The target is the YCII-related domain-containing protein from the Terrabacteria group, and the binder is a nanobody; residues are numbered sequentially along each chain.

Target sequence: MQFDRFTITLLVLRPDAPELDEAAADALQDAHMAHLADLHEAGHLLAAGPLLGDPDRRFRGLSILNVDPERARALKEDDPAVRAGLYTIEAYPWIVPGGAMAFSPARFPRSMADARSVSSTDGREE
Starting nanobody, the first reference: QVQLVESGGGLVQTGGSLRLSCAASGRTGSIFAMGWFRQAPGKEREFVSSIVMVAGTTFYANSVKGRFTISRDNAKNTVYLQMNSLKAEDTAVYYCAARTRWLDDYDKPSSYRYWGQGTQVTVSS

Backbone model:
């Protein structure tokens, strides 16, 4: 039997997660995205995104990494959203039939502005 | 940078239906989700429904589940709220809202950056 091995990490909302004002929430969103992009550029993170539809509203994000669960947890503990006290990390081994998964090499966006590149103006800085 | 314009409000009898529309314009590529909140006089703005634009995933307040349906038309950057089996307690100003962050909760007004002017829905017997 041939399996490829990955790690799934979940961002799990803490019961005592702080409420953030708009500026802090914007900064945290951008910092979180930059952290994911760094892990992707380093070759550790293969996919990431918000996890939707949990009826208990606890599981908020999912990432797929190509390192074991202990290392994946250690890397994700540096996530600004985790450090800010919004989330904890759960990490689980995930196995699929060998060759069943392929991941795009496309870079991850580093901020909300980066993700919205269609509205960006060249060289505009204030 | 994003403007939201609601339409479709009005006066309707108990048990009737209304369809609200909200058209987004401007930097609509920044929108992660759109939704509806409502506010009755003397009450706080409360969540009604939202939809994640790219995924189509929908959320509903318990008080409207089974009666209201949110849908989207991504080509027109528009969301719709079909409101059926209307009750007196549905009387409120309905606000369209747009959310750009995806770490935030979907049912908190503070998660939404852009807001429409509101449209009145009045349900009478």
């Amino acid at each position: 039997m041939q399996f490829d091995r990955f790690t799934i990490t979940l961002l799990v909302l803490r019961p005592d997660a702080p409420e953030l004002d708009e500026a802090a929430a914007d900064a945290l969103q951008d910092a979180h995205m930059a952290h994911l992009a760094d892990l992707h550029e380093a070759g550790h993170l293969l996919a990431a995104g918000p996890l939707l539809g949990d009826p208990d509203r606890r599981f908020r994000g999912l990432s797929i990494l190509n390192v074991d669960p202990e290392r994946a947890r250690a890397l994700k503990e540096d996530d600004p959203a985790v450090r800010a006290g919004l989330y904890t990390i759960e990490a689980y081994p995930w196995i699929v039939p060998g060759g069943a998964m392929a991941f795009s090499p496309a870079r991850f966006p580093r901020s909300m502005a980066d993700a919205r590149s269609v509205s960006s103006t060249d060289g505009r800085e204030e | 940078q994003v403007q939201l314009v609601e339409s479709g409000g009005g006066l309707v009898q108990t048990g009737g239906s209304l369809r609200l529309s909200c058209a987004a314009s401007g930097r609509t590529g920044s929108i992660f989700a759109m939704g509806w909140f409502r506010q009755a006089p003397g009450k706080e703005r409360e969540f009604v429904s939202s939809i994640v634009m790219v995924a189509g995933t929908t959320f509903y307040a318990n008080s409207v589940k089974g009666r209201f349906t949110i849908s989207r038309d991504n080509a027109k950057n528009t969301v719709y709220l079909q409101m059926n089996s209307l009750k007196a307690e549905d009387t409120a100003v309905y606000y369209c809202a747009a959310r750009t962050r995806w770490l935030d909760d979907y049912d908190k007004p503070s998660s939404y950056r852009y807001w429409g002017q509101g449209t009145q829905v009045t349900v009478s017997s």

Nothing described here was made or tested in a laboratory: the structures and the effects on binding alike are computed predictions.

The first mutant carries T100I + L103Y, both in CDR3. In the reference, T100 only grazes target M112, while L103 packs against Q29, H32 and Y87 and its backbone hydrogen-bonds to Q29 and Y87. The mutant is a better predicted binder and becomes the reference. I100 still only grazes M112. Y103 now packs on Q29, H32, P50 and R60, without the two backbone hydrogen bonds. A plausible reason is that tyrosine's larger aromatic side chain covers more of the target than leucine does, though the two mutations are not separated.

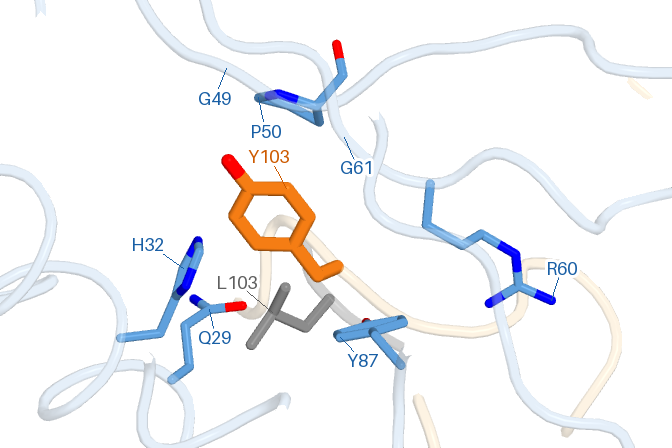
Close-up of L103Y, with the old side chain in gray, the new one in orange and target residues including Q29, H32, P50, R60 and Y87 in blue. In every panel, a dashed line is a polar contact in that particular model; some don't hold up in repeat predictions, and the text doesn't count them.

The next mutant combines S30R in CDR1 with W102F + R113Y in CDR3. S30 packs on target R116. W102 packs on Q29, M33, P50 and A115 and holds Q29 through its backbone, and R113 forms salt bridges with E22 and D26. Together the mutations are predicted to boost binding, and this mutant is the new reference. The pose shifts: R30 now makes salt bridges with E22 and D26, F102 keeps the backbone bond to Q29 and packs on Q29, H32, M33 and P50, and the Y113 side chain hydrogen-bonds to the backbone of L20. Binder R101 loses its salt bridge with D26. Arginine at 30 probably suits the acidic helix by charge, but no single mutation can be credited.

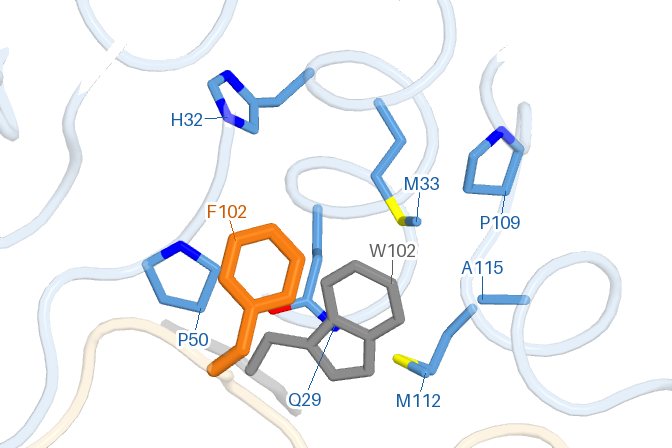
Close-up of W102F with target residues Q29, H32, M33, P50, M112 and A115.

R30G + D104A follows. In the reference, R30 in CDR1 is paired with the acids E22 and D26, whereas D104 in CDR3 comes only marginally near R60. This mutant scores far below the reference in predicted binding, and the reference stands. The model does not place it reliably at the site, so there are no new contacts to compare. Glycine has no side chain with which to replace arginine's positive charge, which may account for part of the loss; the share due to D104A is unknown.

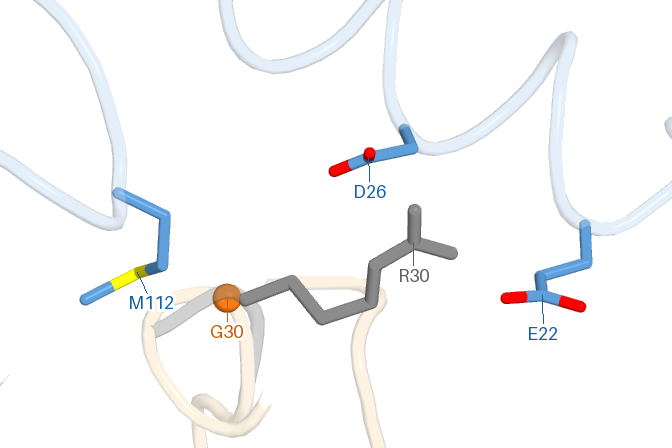
Close-up of R30G, laid onto the earlier design's pose, with target residues E22, D26 and M112.

In F32Y + F102Y + D104V, two phenylalanines gain a hydroxyl group and an aspartate becomes valine. F32 in CDR1 packs on target M112, F102 sits against Q29, H32, M33 and P50, and D104 again lies at the edge near R60. The mutant is expected to be a much weaker binder, so the reference is kept. Its placement is too uncertain to read contacts from. One possibility is that the added hydroxyls fit poorly among largely nonpolar neighbors, but the three changes cannot be told apart.

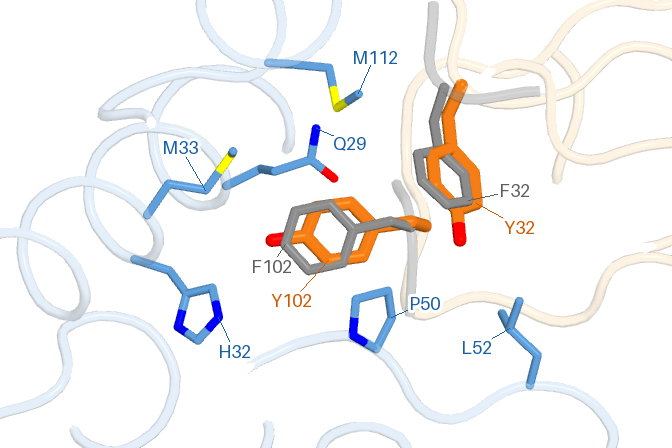
Close-up of F32Y and F102Y with target residues Q29, H32, M33, P50, L52 and M112.

G29S + D105N changes one residue in CDR1 and one in CDR3. G29 makes a backbone-to-backbone hydrogen bond with target A113, and D105 forms salt bridges with R57 and R60. The pair is predicted to be helpful, and the mutant replaces the reference. S29 packs on A113, while the N105 side chain hydrogen-bonds to the backbone of P55 and to R57 and R60. Around them, F32 gains contact with L52 and Y106 with P55, although D107 loses its salt bridge with R57. Asparagine, being polar but uncharged, can perhaps serve the P55 backbone and the arginines at once.

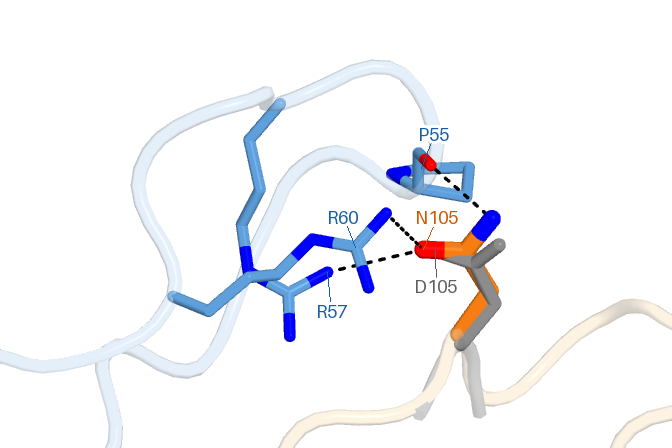
Close-up of D105N with target residues P55, R57 and R60.

R30T + R101T + N105H comes next. R30 now forms salt bridges with target D26 and D30, R101 in CDR3 packs on A25, and N105 holds P55, R57 and R60. The mutant is a far poorer predicted binder, leaving the reference unchanged. No dependable complex is modelled, so the fate of each contact is unknown. Two of the mutations remove positive charge beside an acidic stretch of helix, a likely but unproven source of the trouble.

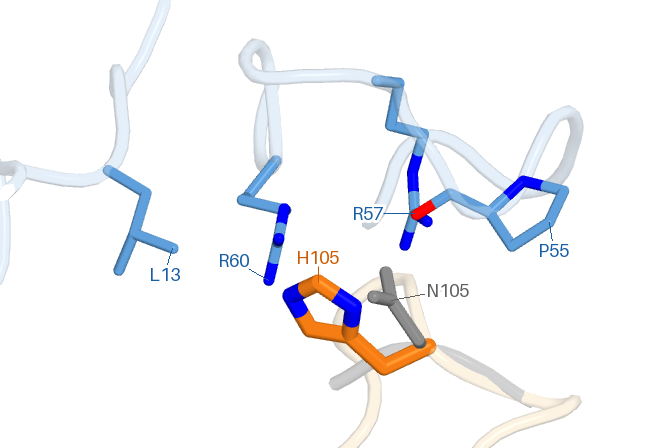
Close-up of N105H, laid onto the earlier design's pose, with target residues L13, P55, R57 and R60.

I31Y + I100Y + D104E enlarges three side chains. I31 in CDR1 reaches target R116 through its backbone; I100 in CDR3 packs on E22 and uses its backbone to bond Q29; D104 only skirts R57 and R60. Predicted binding diminishes sharply, and the reference remains in place. Again the model gives no trustworthy position for the mutant. The extra bulk may not fit in so close an interface, but which residue is at fault cannot be said.

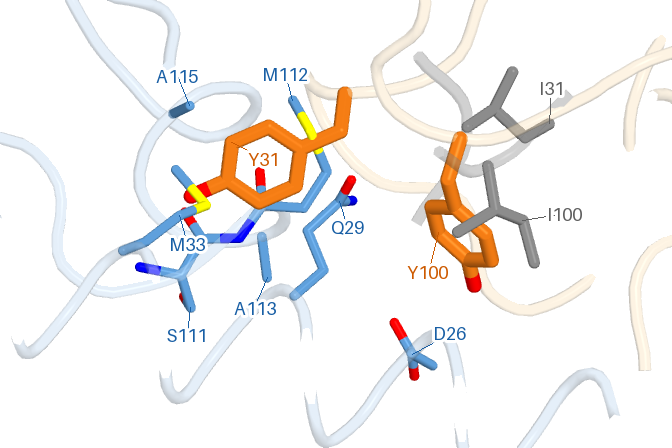
Close-up of I31Y and I100Y, laid onto the earlier design's pose, with target residues including D26, Q29, M33, M112 and A113.

The mutant S29Q + R101S + D107Y alters one CDR1 and two CDR3 positions. S29 packs on target A113, R101 on A25 and D107 on P55. It scores below the reference, a plain loss, and is not carried forward. Binder Q29 still packs on A113 and Y107 still packs on P55, but S101 merely grazes target Q29. The short, uncharged serine probably gives up what the long arginine offered near A25, though the other two mutations may contribute.

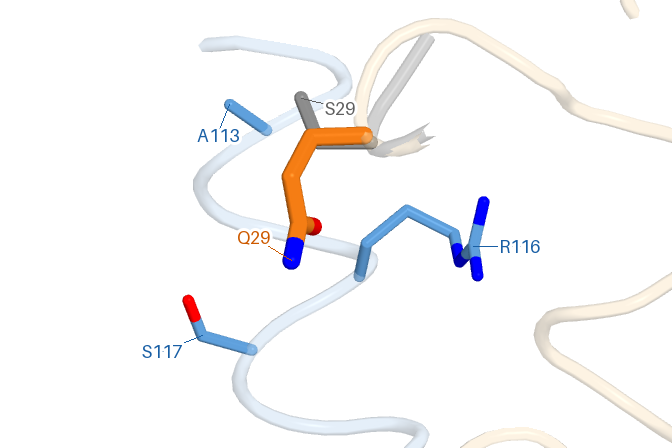
Close-up of S29Q with target residues A113, R116 and S117.

I31L + V52I + R101H touches all three CDRs. I31 bonds to target R116 through its backbone, V52 in CDR2 lies just within reach of L52, and R101 packs on A25. The combination is predicted to be very harmful, and the reference holds. Yet H101 packs on A25 and Q29 and hydrogen-bonds to D26, and binder R99 gains salt bridges with E22 and D26. Against this, S29, F32 and V54 lose their contacts with A113, L52 and R116. The contacts alone do not explain so large a drop; histidine's weaker positive charge may be part of it.

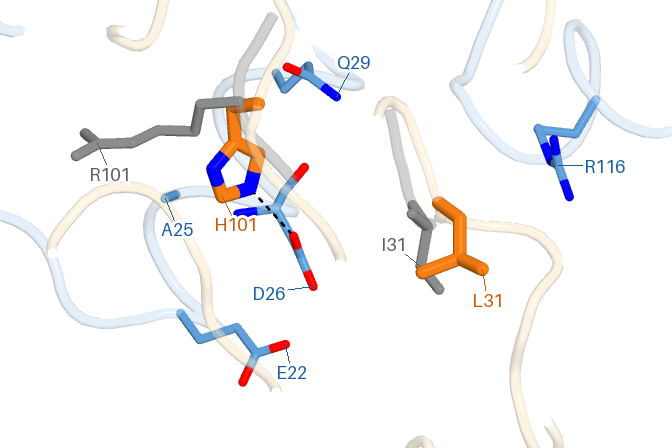
Close-up of I31L and R101H with target residues E22, A25, D26, Q29 and R116.

Y106V + Y113R lies wholly in CDR3. Y106 packs on target P55; Y113 packs on E22 and A25, and its side chain bonds to the backbone of L20. The mutant scores level with the reference, which is retained. V106 barely meets G53 and P55, and N105 loses its hydrogen bonds to the P55 backbone and to R57. R113, however, forms salt bridges with E22 and D26. These attractions between opposite charges may offset the contacts lost elsewhere.

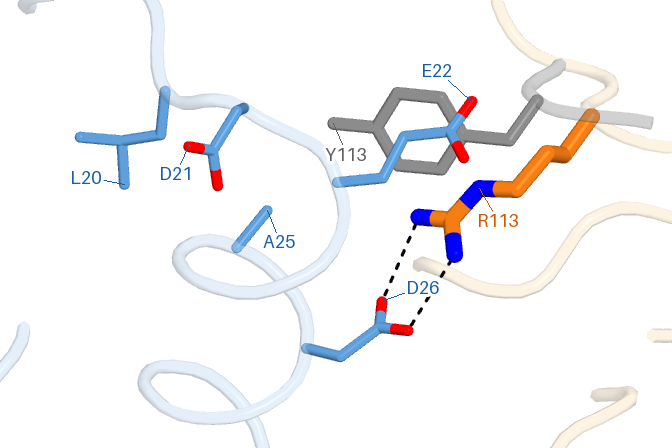
Close-up of Y113R with target residues L20, D21, E22, A25 and D26.

S29G + F102Y + N105D reverses two earlier mutations, so it differs from the previous reference only by F102Y. S29 packs on target A113, F102 on Q29, H32, M33 and P50, and N105 bonds to P55, R57 and R60. This is a far weaker predicted binder, and the current reference stays. Y102 gains a hydrogen bond to H32 and D105 a salt bridge with R60, but contacts from F32 to L52 and from Y106 to P55 disappear. The size of the loss hints that the hydroxyl at 102 carries a cost of its own.

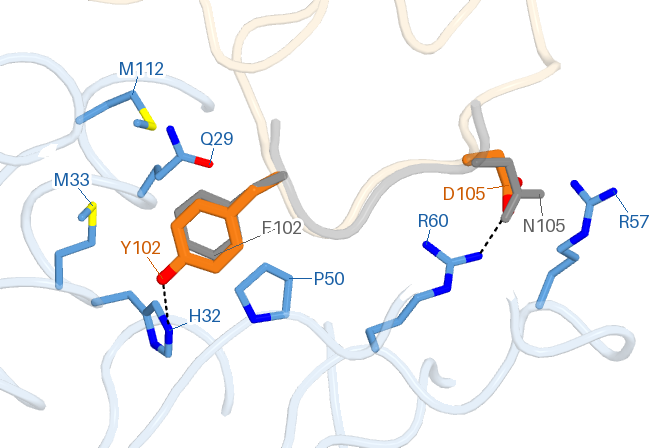
Close-up of F102Y and N105D with target residues Q29, H32, M33, P50, R57, R60 and M112.

I100T + R101L changes neighboring CDR3 residues. I100 packs on target E22 with its backbone bonded to Q29, and R101 packs on A25. The mutant falls far below the reference in predicted binding and is dropped. T100 keeps the backbone bond and adds a side-chain hydrogen bond to D26, while L101 packs on A25 and Q29. F32 loses L52, and N105 loses the P55 backbone. Since the local contacts look sound, the loss may reflect the missing positive charge of R101 near E22 and D26.

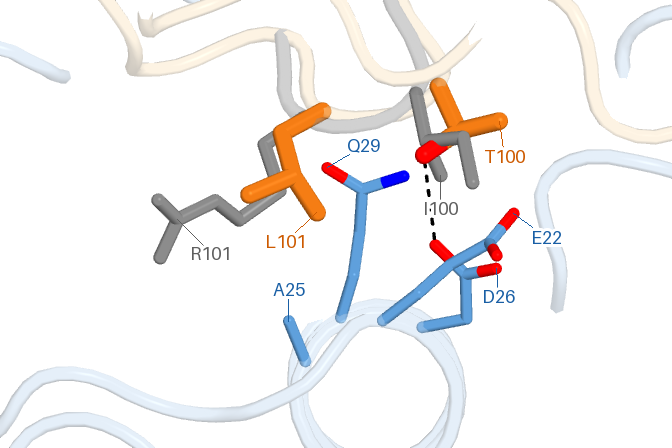
Close-up of I100T and R101L with target residues E22, A25, D26 and Q29.

F32L + A55S pairs a CDR1 mutation with one in CDR2. F32 packs on target L52 and M112; A55 has no steady contact. The mutant is expected to be a much weaker binder, so nothing changes in the reference. Its modelled placement is unreliable. Leucine is nonpolar too, but it is smaller than phenylalanine and lacks the aromatic ring, so it may fill the space by L52 and M112 less well.

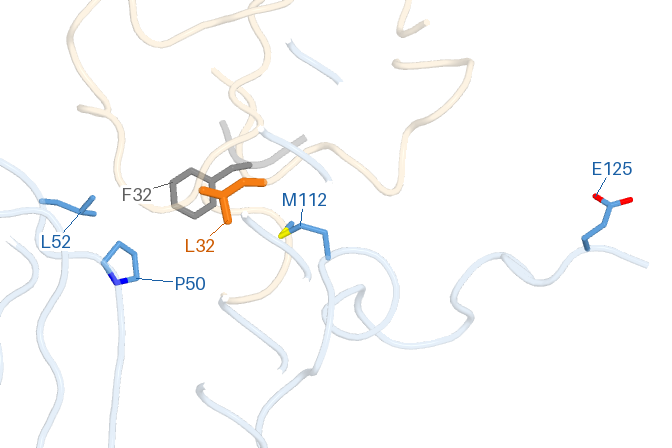
Close-up of F32L with target residues P50, L52, M112 and E125.

I31L + T57V makes two modest changes in size and shape. I31 touches target R116 through its backbone, and T57 in CDR2 packs on L52. The pair is predicted to be harmless, neither gaining nor losing appreciably, and the reference is kept. L31 preserves the backbone bond and V57 still packs on L52. That fits the chemistry: each new side chain is close in size to the old one.

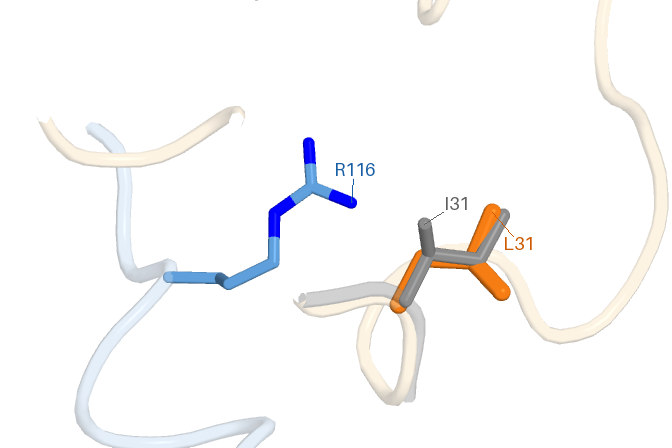
Close-up of I31L with target residue R116.

R27G + D107S removes one positive and one negative charge. R27 in CDR1 has no steady contact, and D107 in CDR3 packs on target P55. The mutant matches the reference in predicted binding, so the reference remains. G27 also touches nothing steadily, and S107 only brushes P55. N105 loses its hydrogen bonds to R57 and R60, apparently without penalty. Neither replaced side chain seems to carry much of the interface.

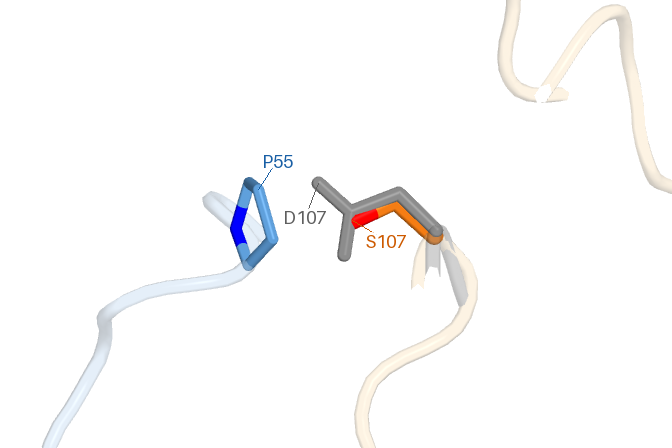
Close-up of D107S with target residue P55.

The best design overall is therefore the G29S + D105N mutant, which also carries S30R, T100I, W102F, L103Y and R113Y. It is predicted to bind far better than the starting nanobody.

Final design: QVQLVESGGGLVQTGGSLRLSCAASGRTSRIFAMGWFRQAPGKEREFVSSIVMVAGTTFYANSVKGRFTISRDNAKNTVYLQMNSLKAEDTAVYYCAARIRFYDNYDKPSSYYYWGQGTQVTVSS

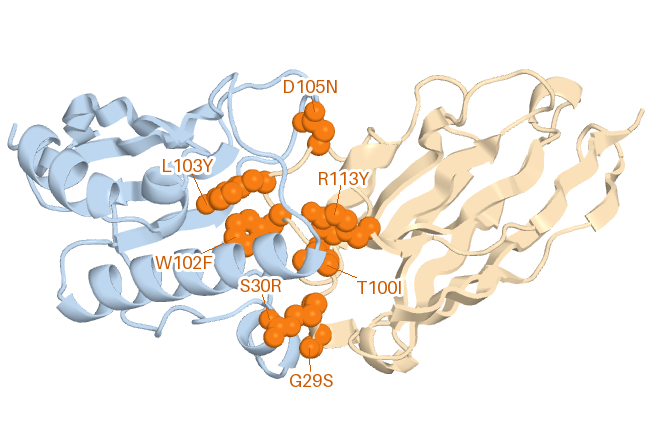
The whole final complex, with the target in pale blue, the binder in pale orange and the side chains that differ from the start as orange spheres.

Taken together, the predictions favor a binder that sets aromatic residues against the target's nonpolar patches and positive charge against its acidic helix. F102 packs on Q29, H32, M33 and P50, and F32 on L52 and M112. Phenylalanine is the safest choice at both, since tyrosine at either position, and leucine at 32, appear only in mutants with large losses. Y103 suits the surface around H32, P50, R60 and Y87. R30 faces D26 and D30, and both mutants that lack it fare far worse. R101 also looks worth keeping: threonine, serine, histidine and leucine all accompany losses, though never alone.

N105 is favored near P55, R57 and R60, but some of its hydrogen bonds can vanish without a predicted cost. I100 is best left as it is, since both mutants that change it lose heavily. D104 calls for caution too: it hardly touches the target, yet every mutant that alters it does badly, always alongside other changes. There is more freedom elsewhere. Leucine at 31, valine at 57 or 106, arginine at 113, glycine at 27 and serine at 107 all occur in mutants predicted to hold level. What to avoid, on this evidence, is adding bulk at 31 and 100 together, polar groups at 32 and 102, or stripping arginines from beside the acidic helix.